Interviewer: The target is a DUF424 domain-containing protein from Candidatus Bathyarchaeota archaeon.

Target sequence: MNVFHRSEKKLVALCDVDVLGKTFKEGKLKLEVKEGFYRGTLTTMDKAMEELHEADIGNLVGRNVVGAAIERGLVNPKAVIYISGTPHVQILRL

Starting minibinder: GRRPSVAVIPLGDGRMIAIDKNGNELFIDLKELKEFDKENSKDIEKLRKLAEKFAGIGDPDEMVEFHKLVKKAVKIAKEIIEKLNQ

This is the structural model for those sequences.
Amino acid sequence: MNVFHRSEKKLVALCDVDVLGKTFKEGKLKLEVKEGFYRGTLTTMDKAMEELHEADIGNLVGRNVVGAAIERGLVNPKAVIYISGTPHVQILRL
Amino acid sequence: GRRPSVAVIPLGDGRMIAIDKNGNELFIDLKELKEFDKENSKDIEKLRKLAEKFAGIGDPDEMVEFHKLVKKAVKIAKEIIEKLNQ
Repeated sequence: MNVFHRSEKKLVALCDVDVLGKTFKEGKLKLEVKEGFYRGTLTTMDKAMEELHEADIGNLVGRNVVGAAIERGLVNPKAVIYISGTPHVQILRL
Repeated sequence: GRRPSVAVIPLGDGRMIAIDKNGNELFIDLKELKEFDKENSKDIEKLRKLAEKFAGIGDPDEMVEFHKLVKKAVKIAKEIIEKLNQ
């Protein structure tokens, strides 16, 4: 999990460990799970979802983190895209 | 959440869908937005280009810019809907 503070906004970049550093491509869509963006502190799912709930921007990759966000009501399942079977979602506070 | 949130799905042809936590969909046609709000046409074009990258946005400054532009686009799209209901 990486937390970024930019222009008074909090951004949480979060991915499953097993997708970190990989690239998934399907059609025009390309998902790069860049270590510089997603790799940070290993954390519990509860702590990650707490940080995400407080964030202005969430950027999630992987079945476990996306599934947890859905379960906690932070994102609707309709909003998840799949790129070669890997779920990805961006959650934006208005 | 304290404030409403959306997740965005790019459709790859200058269109996107903003989906709230309840599954309500707002369709956004960036070409239509540019015609409606010409003062913001430069920002709408920048959003179109960032939306083409979408899952490839791996930079915190670009993500913040994407968020800013989506927020503006949602506001404009709601203004269009409101005018049509007058």

Designer: All structures and binding effects here are predicted; none are measured.

Interviewer: Is the I9->V/K21->A/H67->T mutant a stronger or weaker binder than the starting baseline?

Designer: Neither; it is predicted to be about on par, so the baseline stays. V9 keeps target A79 but loses I81. T67 gives up target K9 and R93, while binder K71 and V74 make new contacts with target L94. Gains may offset losses.

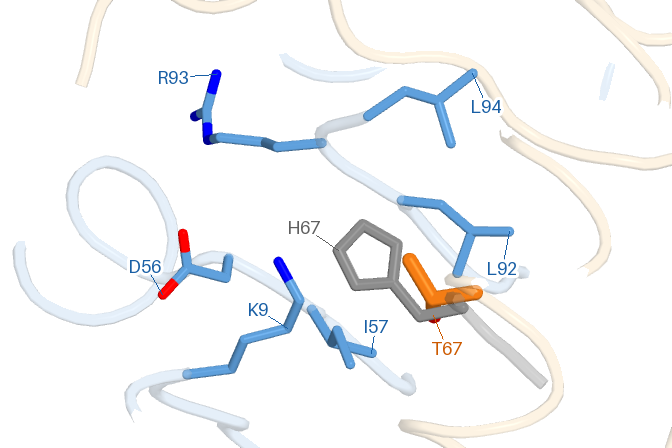
H67->T near target K9, I57 and L92, with the old side chain gray, the new one orange and target residues blue. The close-ups each come from a single predicted structure, whose polar contacts are dashed; the discussion ignores those that don't recur across predictions.

Interviewer: How would binding shift with P4->W/I9->V/F54->L?

Designer: It is predicted to weaken sharply. W4 packs against target L94 but loses proline's backbone hydrogen bond to it. L54 trades target I81 and Q90 for L29 and I83, and binder G56 loses its backbone bond to target K30. Both loops seem less well anchored.

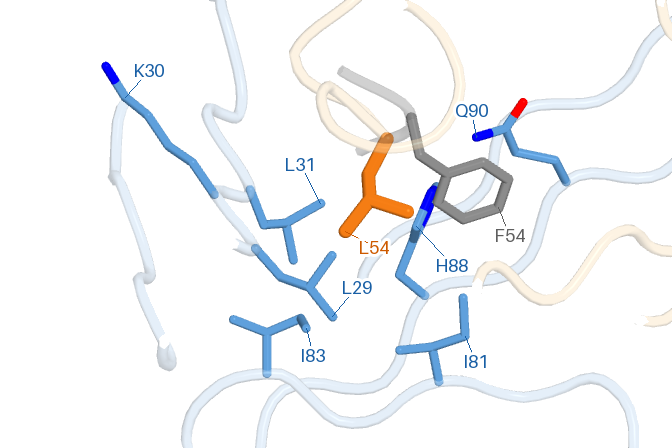
F54->L among target L29, I81, H88 and Q90.

Interviewer: With K53->I/I57->V/P60->V, would you call the binder stronger or weaker?

Designer: Weaker, by prediction. Binder positions 53 and 57 have little contact either way, and V60 meets target F4, R6 and F37 as proline does. Binder M63 loses target F37, but the contacts offer no clear explanation.

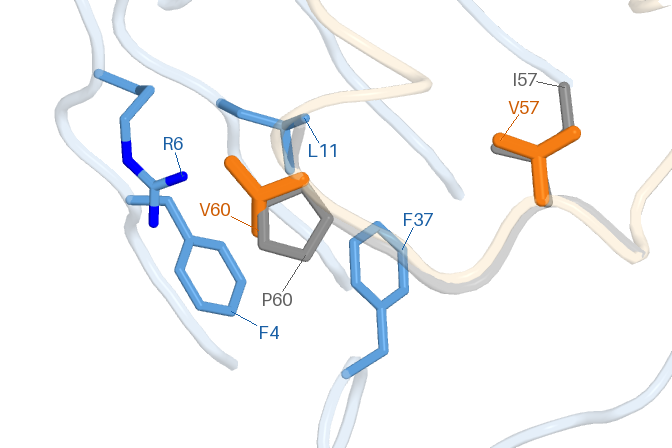
P60->V and I57->V with target F4, R6 and F37.

Interviewer: V6->A/P60->V/D61->E would impair recognition of the target. True?

Designer: True, in the prediction. Yet A6 keeps its backbone bond to target L92, and E61 keeps the salt bridge to target R6. Both mutants carrying P60->V fare worse, so proline's rigidity may matter, though neither isolates it.

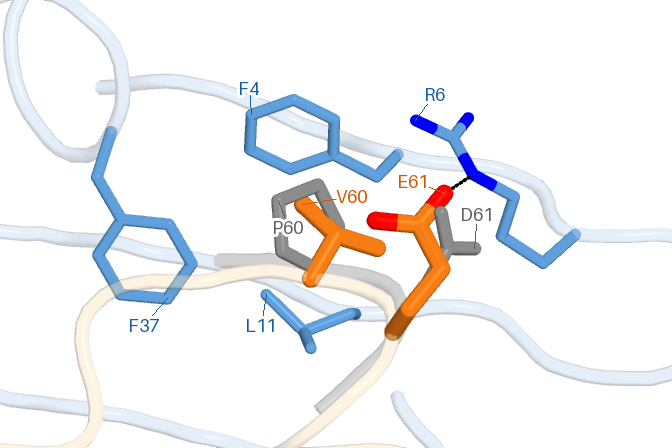
P60->V and D61->E beside target F4, R6 and F37.

Interviewer: Estimate whether G23->D/D59->N/K71->G improves, impairs or maintains binding.

Designer: It is expected to impair binding severely. D23 bonds to target N76 in place of glycine's backbone bond to target K78, and binder K21 loses its own bond to that asparagine. G71 gives up packing against target L94, and glycine may also destabilize the binder's third helix.

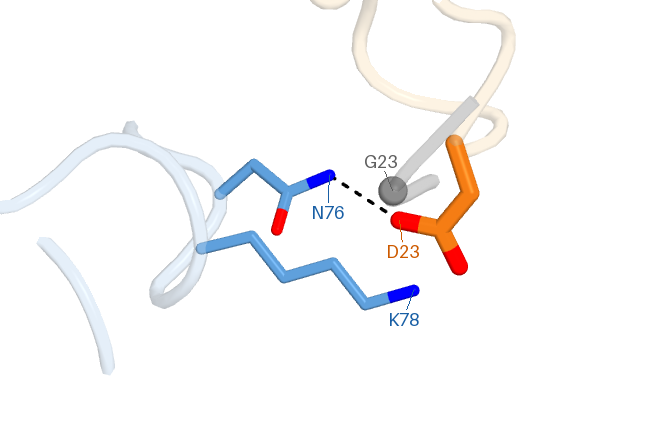
G23->D beside target N76 and K78.

Interviewer: Is P4->R/A7->S/H67->T stronger or weaker than the baseline?

Designer: Stronger, as predicted, and it becomes the baseline. Where alanine only grazes the target, S7 hydrogen-bonds to the backbone of target Q90. R4 keeps the backbone bond to target L94, and with the smaller T67, binder K71 again bonds to that leucine. A small hydroxyl satisfying the target's backbone is a plausible source of the gain, but the three substitutions arrive together.

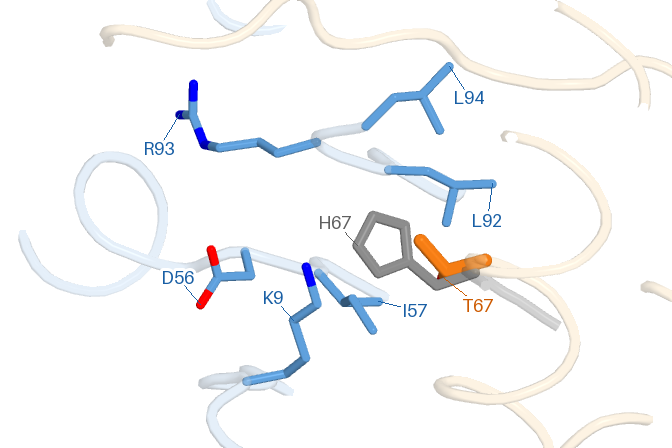
H67->T with target K9, I57 and L94.

Interviewer: How would binding shift if the binder took on G1->S/S5->V/G56->S?

Designer: Predicted binding hardly shifts, so these are not kept. V5 adds packing against target R93, and S56 still bonds to target K30 while reaching E32. Binder K71 loses its bond to target L94, perhaps cancelling those gains.

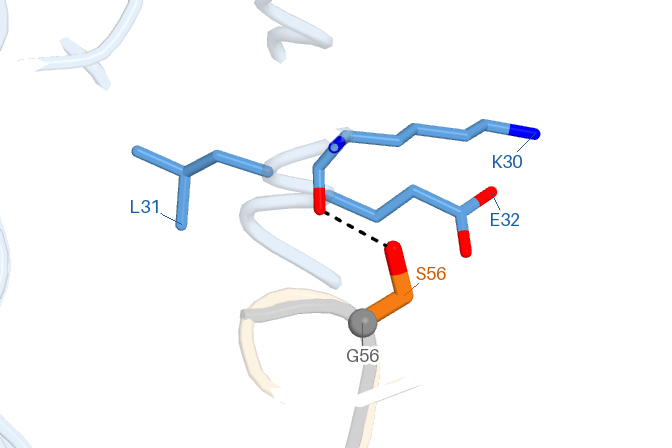
G56->S alongside target K30, L31 and E32.

Interviewer: Would you call S7->Y/I57->V/K68->Q stronger or weaker?

Designer: Much weaker, by prediction. Y7 reaches target L74, V75, A79 and I91 but abandons the bond to Q90. Binder F54 also loses its bond to target Q90, and binder I19 and E25 lose target K78. The bulky ring probably pushes its neighbours out of position.

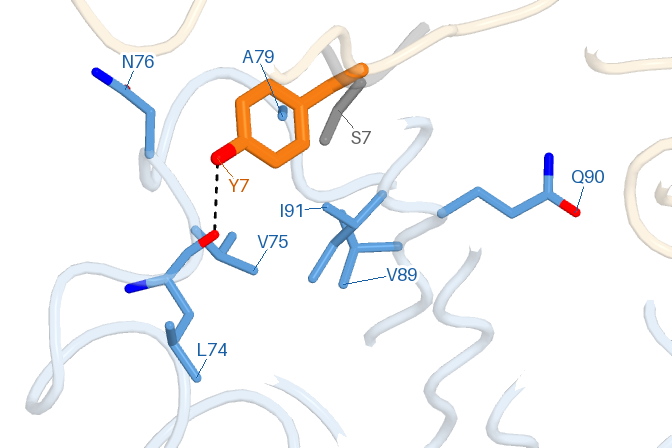
S7->Y among target L74, V75, A79 and Q90.

Interviewer: R4->M/D20->S/V64->I would impair recognition. True?

Designer: Not true; predicted recognition holds steady, and the baseline is unchanged. M4 retains the bond to target L94, which uses only backbone atoms. S20 stays peripheral, and I64 adds target R6 and I57 to its contact with K9, without evident benefit.

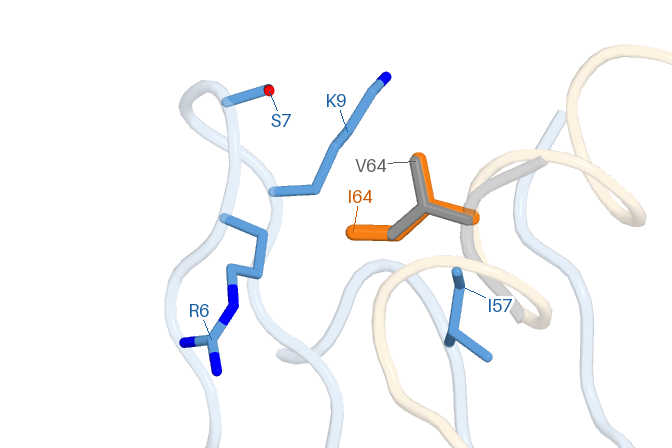
V64->I near target R6, K9 and I57.

Interviewer: Does R3->N/R4->D/K21->L improve, impair or maintain binding?

Designer: It is expected to maintain binding, and is not adopted. N3 removes a positive charge near target K9, and L21 adds hydrophobic contact with target L74 and V75. Both look helpful, but binder E25 loses its salt bridge to target K78, and D4 may carry a cost despite keeping its backbone bond.

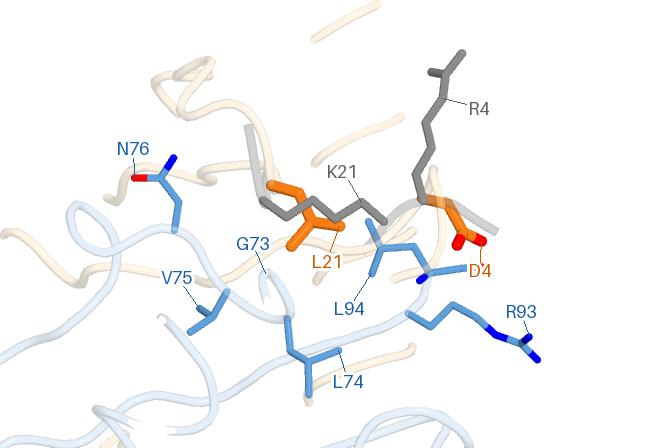
K21->L and R4->D with target L74, V75 and L94.

Interviewer: Is R2->P/R3->N/K21->L a stronger or weaker binder?

Designer: Stronger in the prediction, making it the new baseline. Again N3 removes the like charge near target K9, while L21 covers target L74 and V75 and keeps the backbone bond to N76. Unlike the previous mutant, this one retains binder R4 and adds P2, which has no lasting target contact. Either difference could matter; the contacts don't settle which.

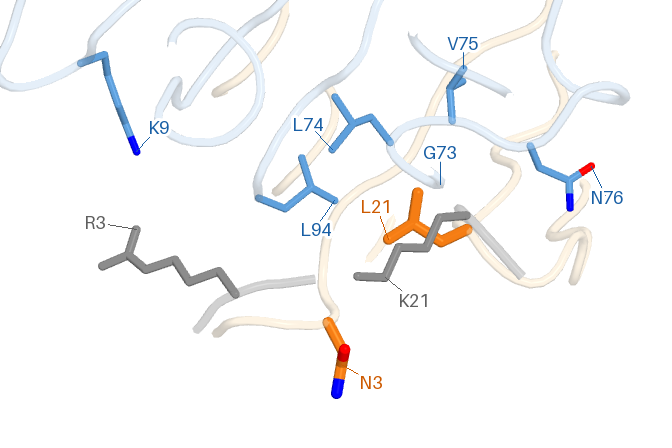
K21->L and R3->N with target K9, L74 and V75.

Interviewer: How would binding respond to I9->T/E25->F/D59->L?

Designer: It is predicted to fall steeply. The smaller, polar T9 nearly lets go of target A79 and I81, a hydrophobic patch that isoleucine covers. F25 settles against target K78, but binder I19 loses that contact. Uncovering the patch is a likely contributor.

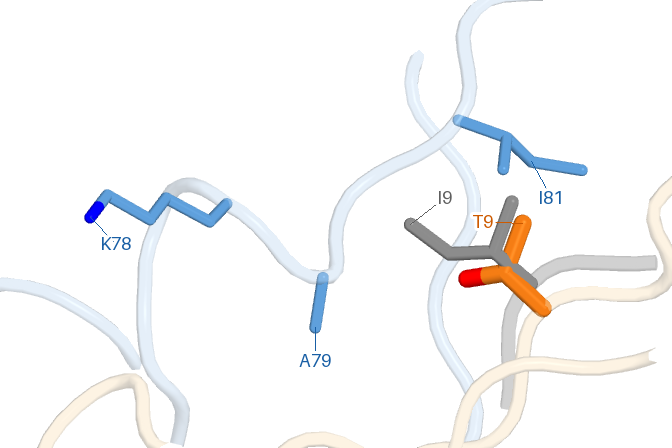
I9->T beside target K78, A79 and I81.

Interviewer: If S7->N/P10->V/D20->H were made, would the result be stronger or weaker?

Designer: Far weaker, as modelled. N7 rests against target A79 without serine's bond to target Q90, so polarity alone seems insufficient. Binder R4 loses its bond to target L94, and binder I19 its packing. New contacts from H20 to target N76 and binder D13 to target K28 apparently cannot compensate.

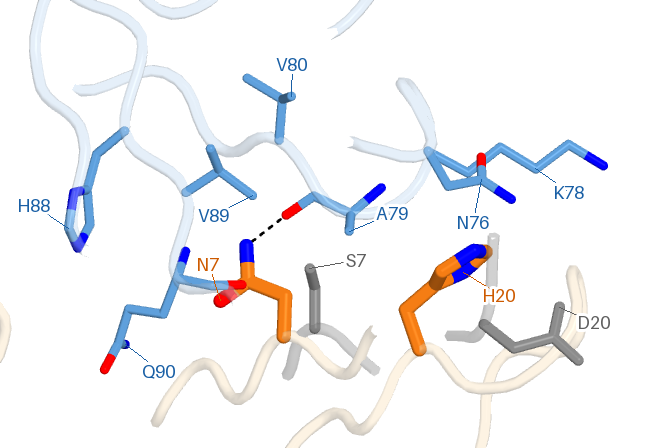
S7->N and D20->H near target N76, A79 and Q90.

Interviewer: I9->F/F54->L/D59->V would impair recognition. True?

Designer: True, and the predicted loss is large. F9 still covers target A79 and I81, but L54 loses target H88 and Q90, and binder R4 loses its backbone bond. Both mutants containing F54->L fare badly, suggesting that this site prefers an aromatic ring, although other substitutions accompany it each time.

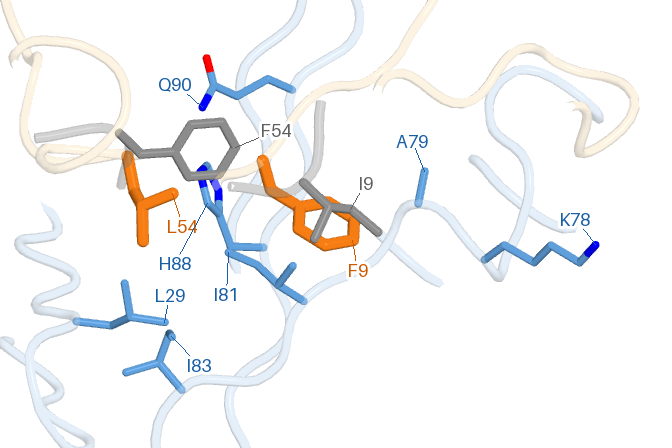
F54->L and I9->F among target A79, I81, H88 and Q90.

Interviewer: Estimate whether L21->N/M63->T/V64->Y improves, impairs or maintains binding.

Designer: It greatly impairs predicted binding. N21 exchanges packing against target L74 and V75 for a bond to G73, and T63 no longer reaches target Q90. Y64 bonds to the backbone of target F4, R6 and K9, but may crowd binder P60, which loses target R6.

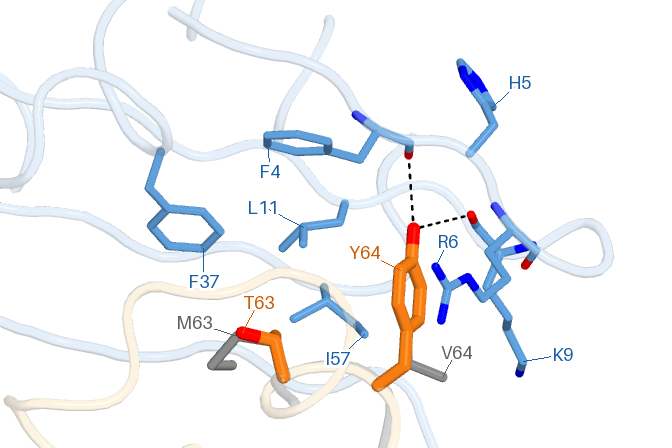
V64->Y and M63->T near target R6, K9, L11 and I57.

Interviewer: Is R4->V/I9->Y/D59->Y stronger or weaker than the baseline?

Designer: Much weaker, by prediction. V4 lacks the backbone bond to target L94, Y9 keeps target I81 but loses A79, and binder F66 comes off target L92. Tyrosine may fit poorly at position 9, though the loss cannot be assigned to one substitution.

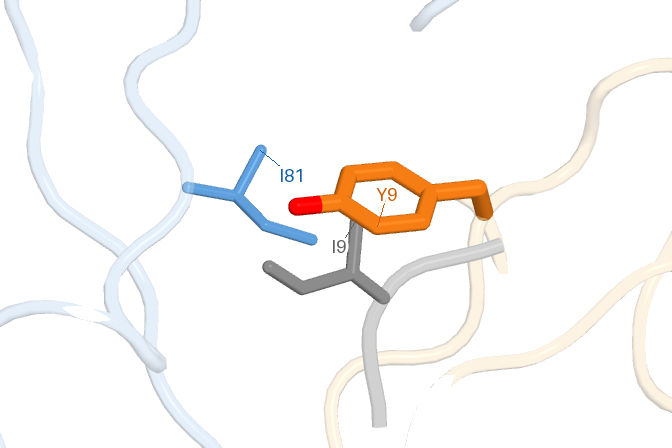
I9->Y beside target I81, with the old binder overlaid on the new pose.

Interviewer: How would binding shift with R4->Q/S5->Y/M63->K?

Designer: It is expected to weaken greatly. Y5 gains hydrogen bonds to target H53 and R93, and K63 to target N59 and Q90. However, binder F54 loses its bond to target Q90, and binder F66 loses target L92. Placing lysine's charge beside hydrophobic target L11 and I57 may cost more than the new bonds repay.

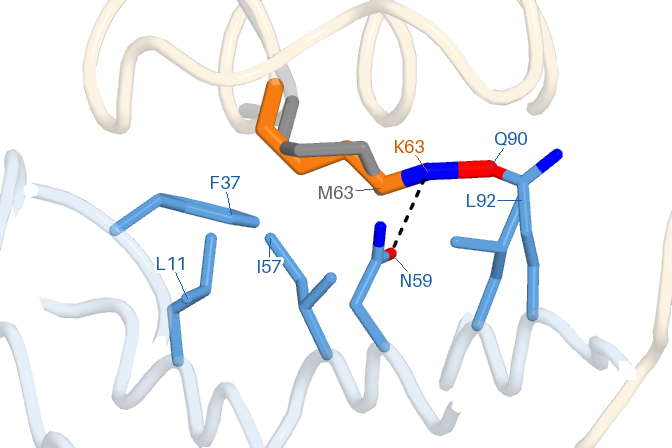
M63->K among target L11, I57, N59 and Q90.

Interviewer: Which design is best overall?

Designer: The one carrying R2->P/R3->N/P4->R/A7->S/K21->L/H67->T. It is predicted to bind far better than the start, with a confidently modelled interface.

Its sequence: GPNRSVSVIPLGDGRMIAIDLNGNELFIDLKELKEFDKENSKDIEKLRKLAEKFAGIGDPDEMVEFTKLVKKAVKIAKEIIEKLNQ

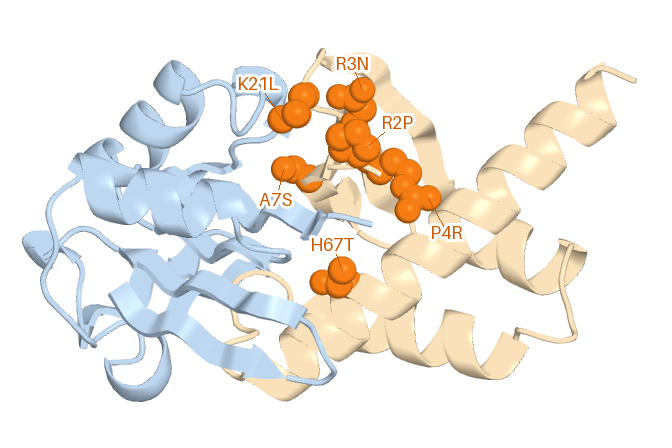
The final complex, with the target pale blue, the binder pale orange and side chains that differ from the start as orange spheres.

Interviewer: What does this target want from a binder?

Designer: The predictions favor backbone pairing from binder positions 4, 6 and 56 to target L94, L92 and K30, respectively, plus a small serine at 7 bonding to target Q90. Around these, they favor well-fitted hydrophobic side chains: isoleucine at 9 on target A79 and I81, leucine at 21 on target L74 and V75, and phenylalanine at 54 against target I81, H88 and Q90. Along the binder's third helix, they favor proline at 60, methionine at 63, and valine or isoleucine at 64, with F66, T67, V70, K71 and V74 covering target L92 and L94.

They argue against bulk at 7, polar or aromatic residues at 9, charge at 63, glycine at 71 and perhaps positive charge near target K9. These are inferences from grouped substitutions, but repeatedly, new contacts fail to rescue predicted binding when existing anchors are lost.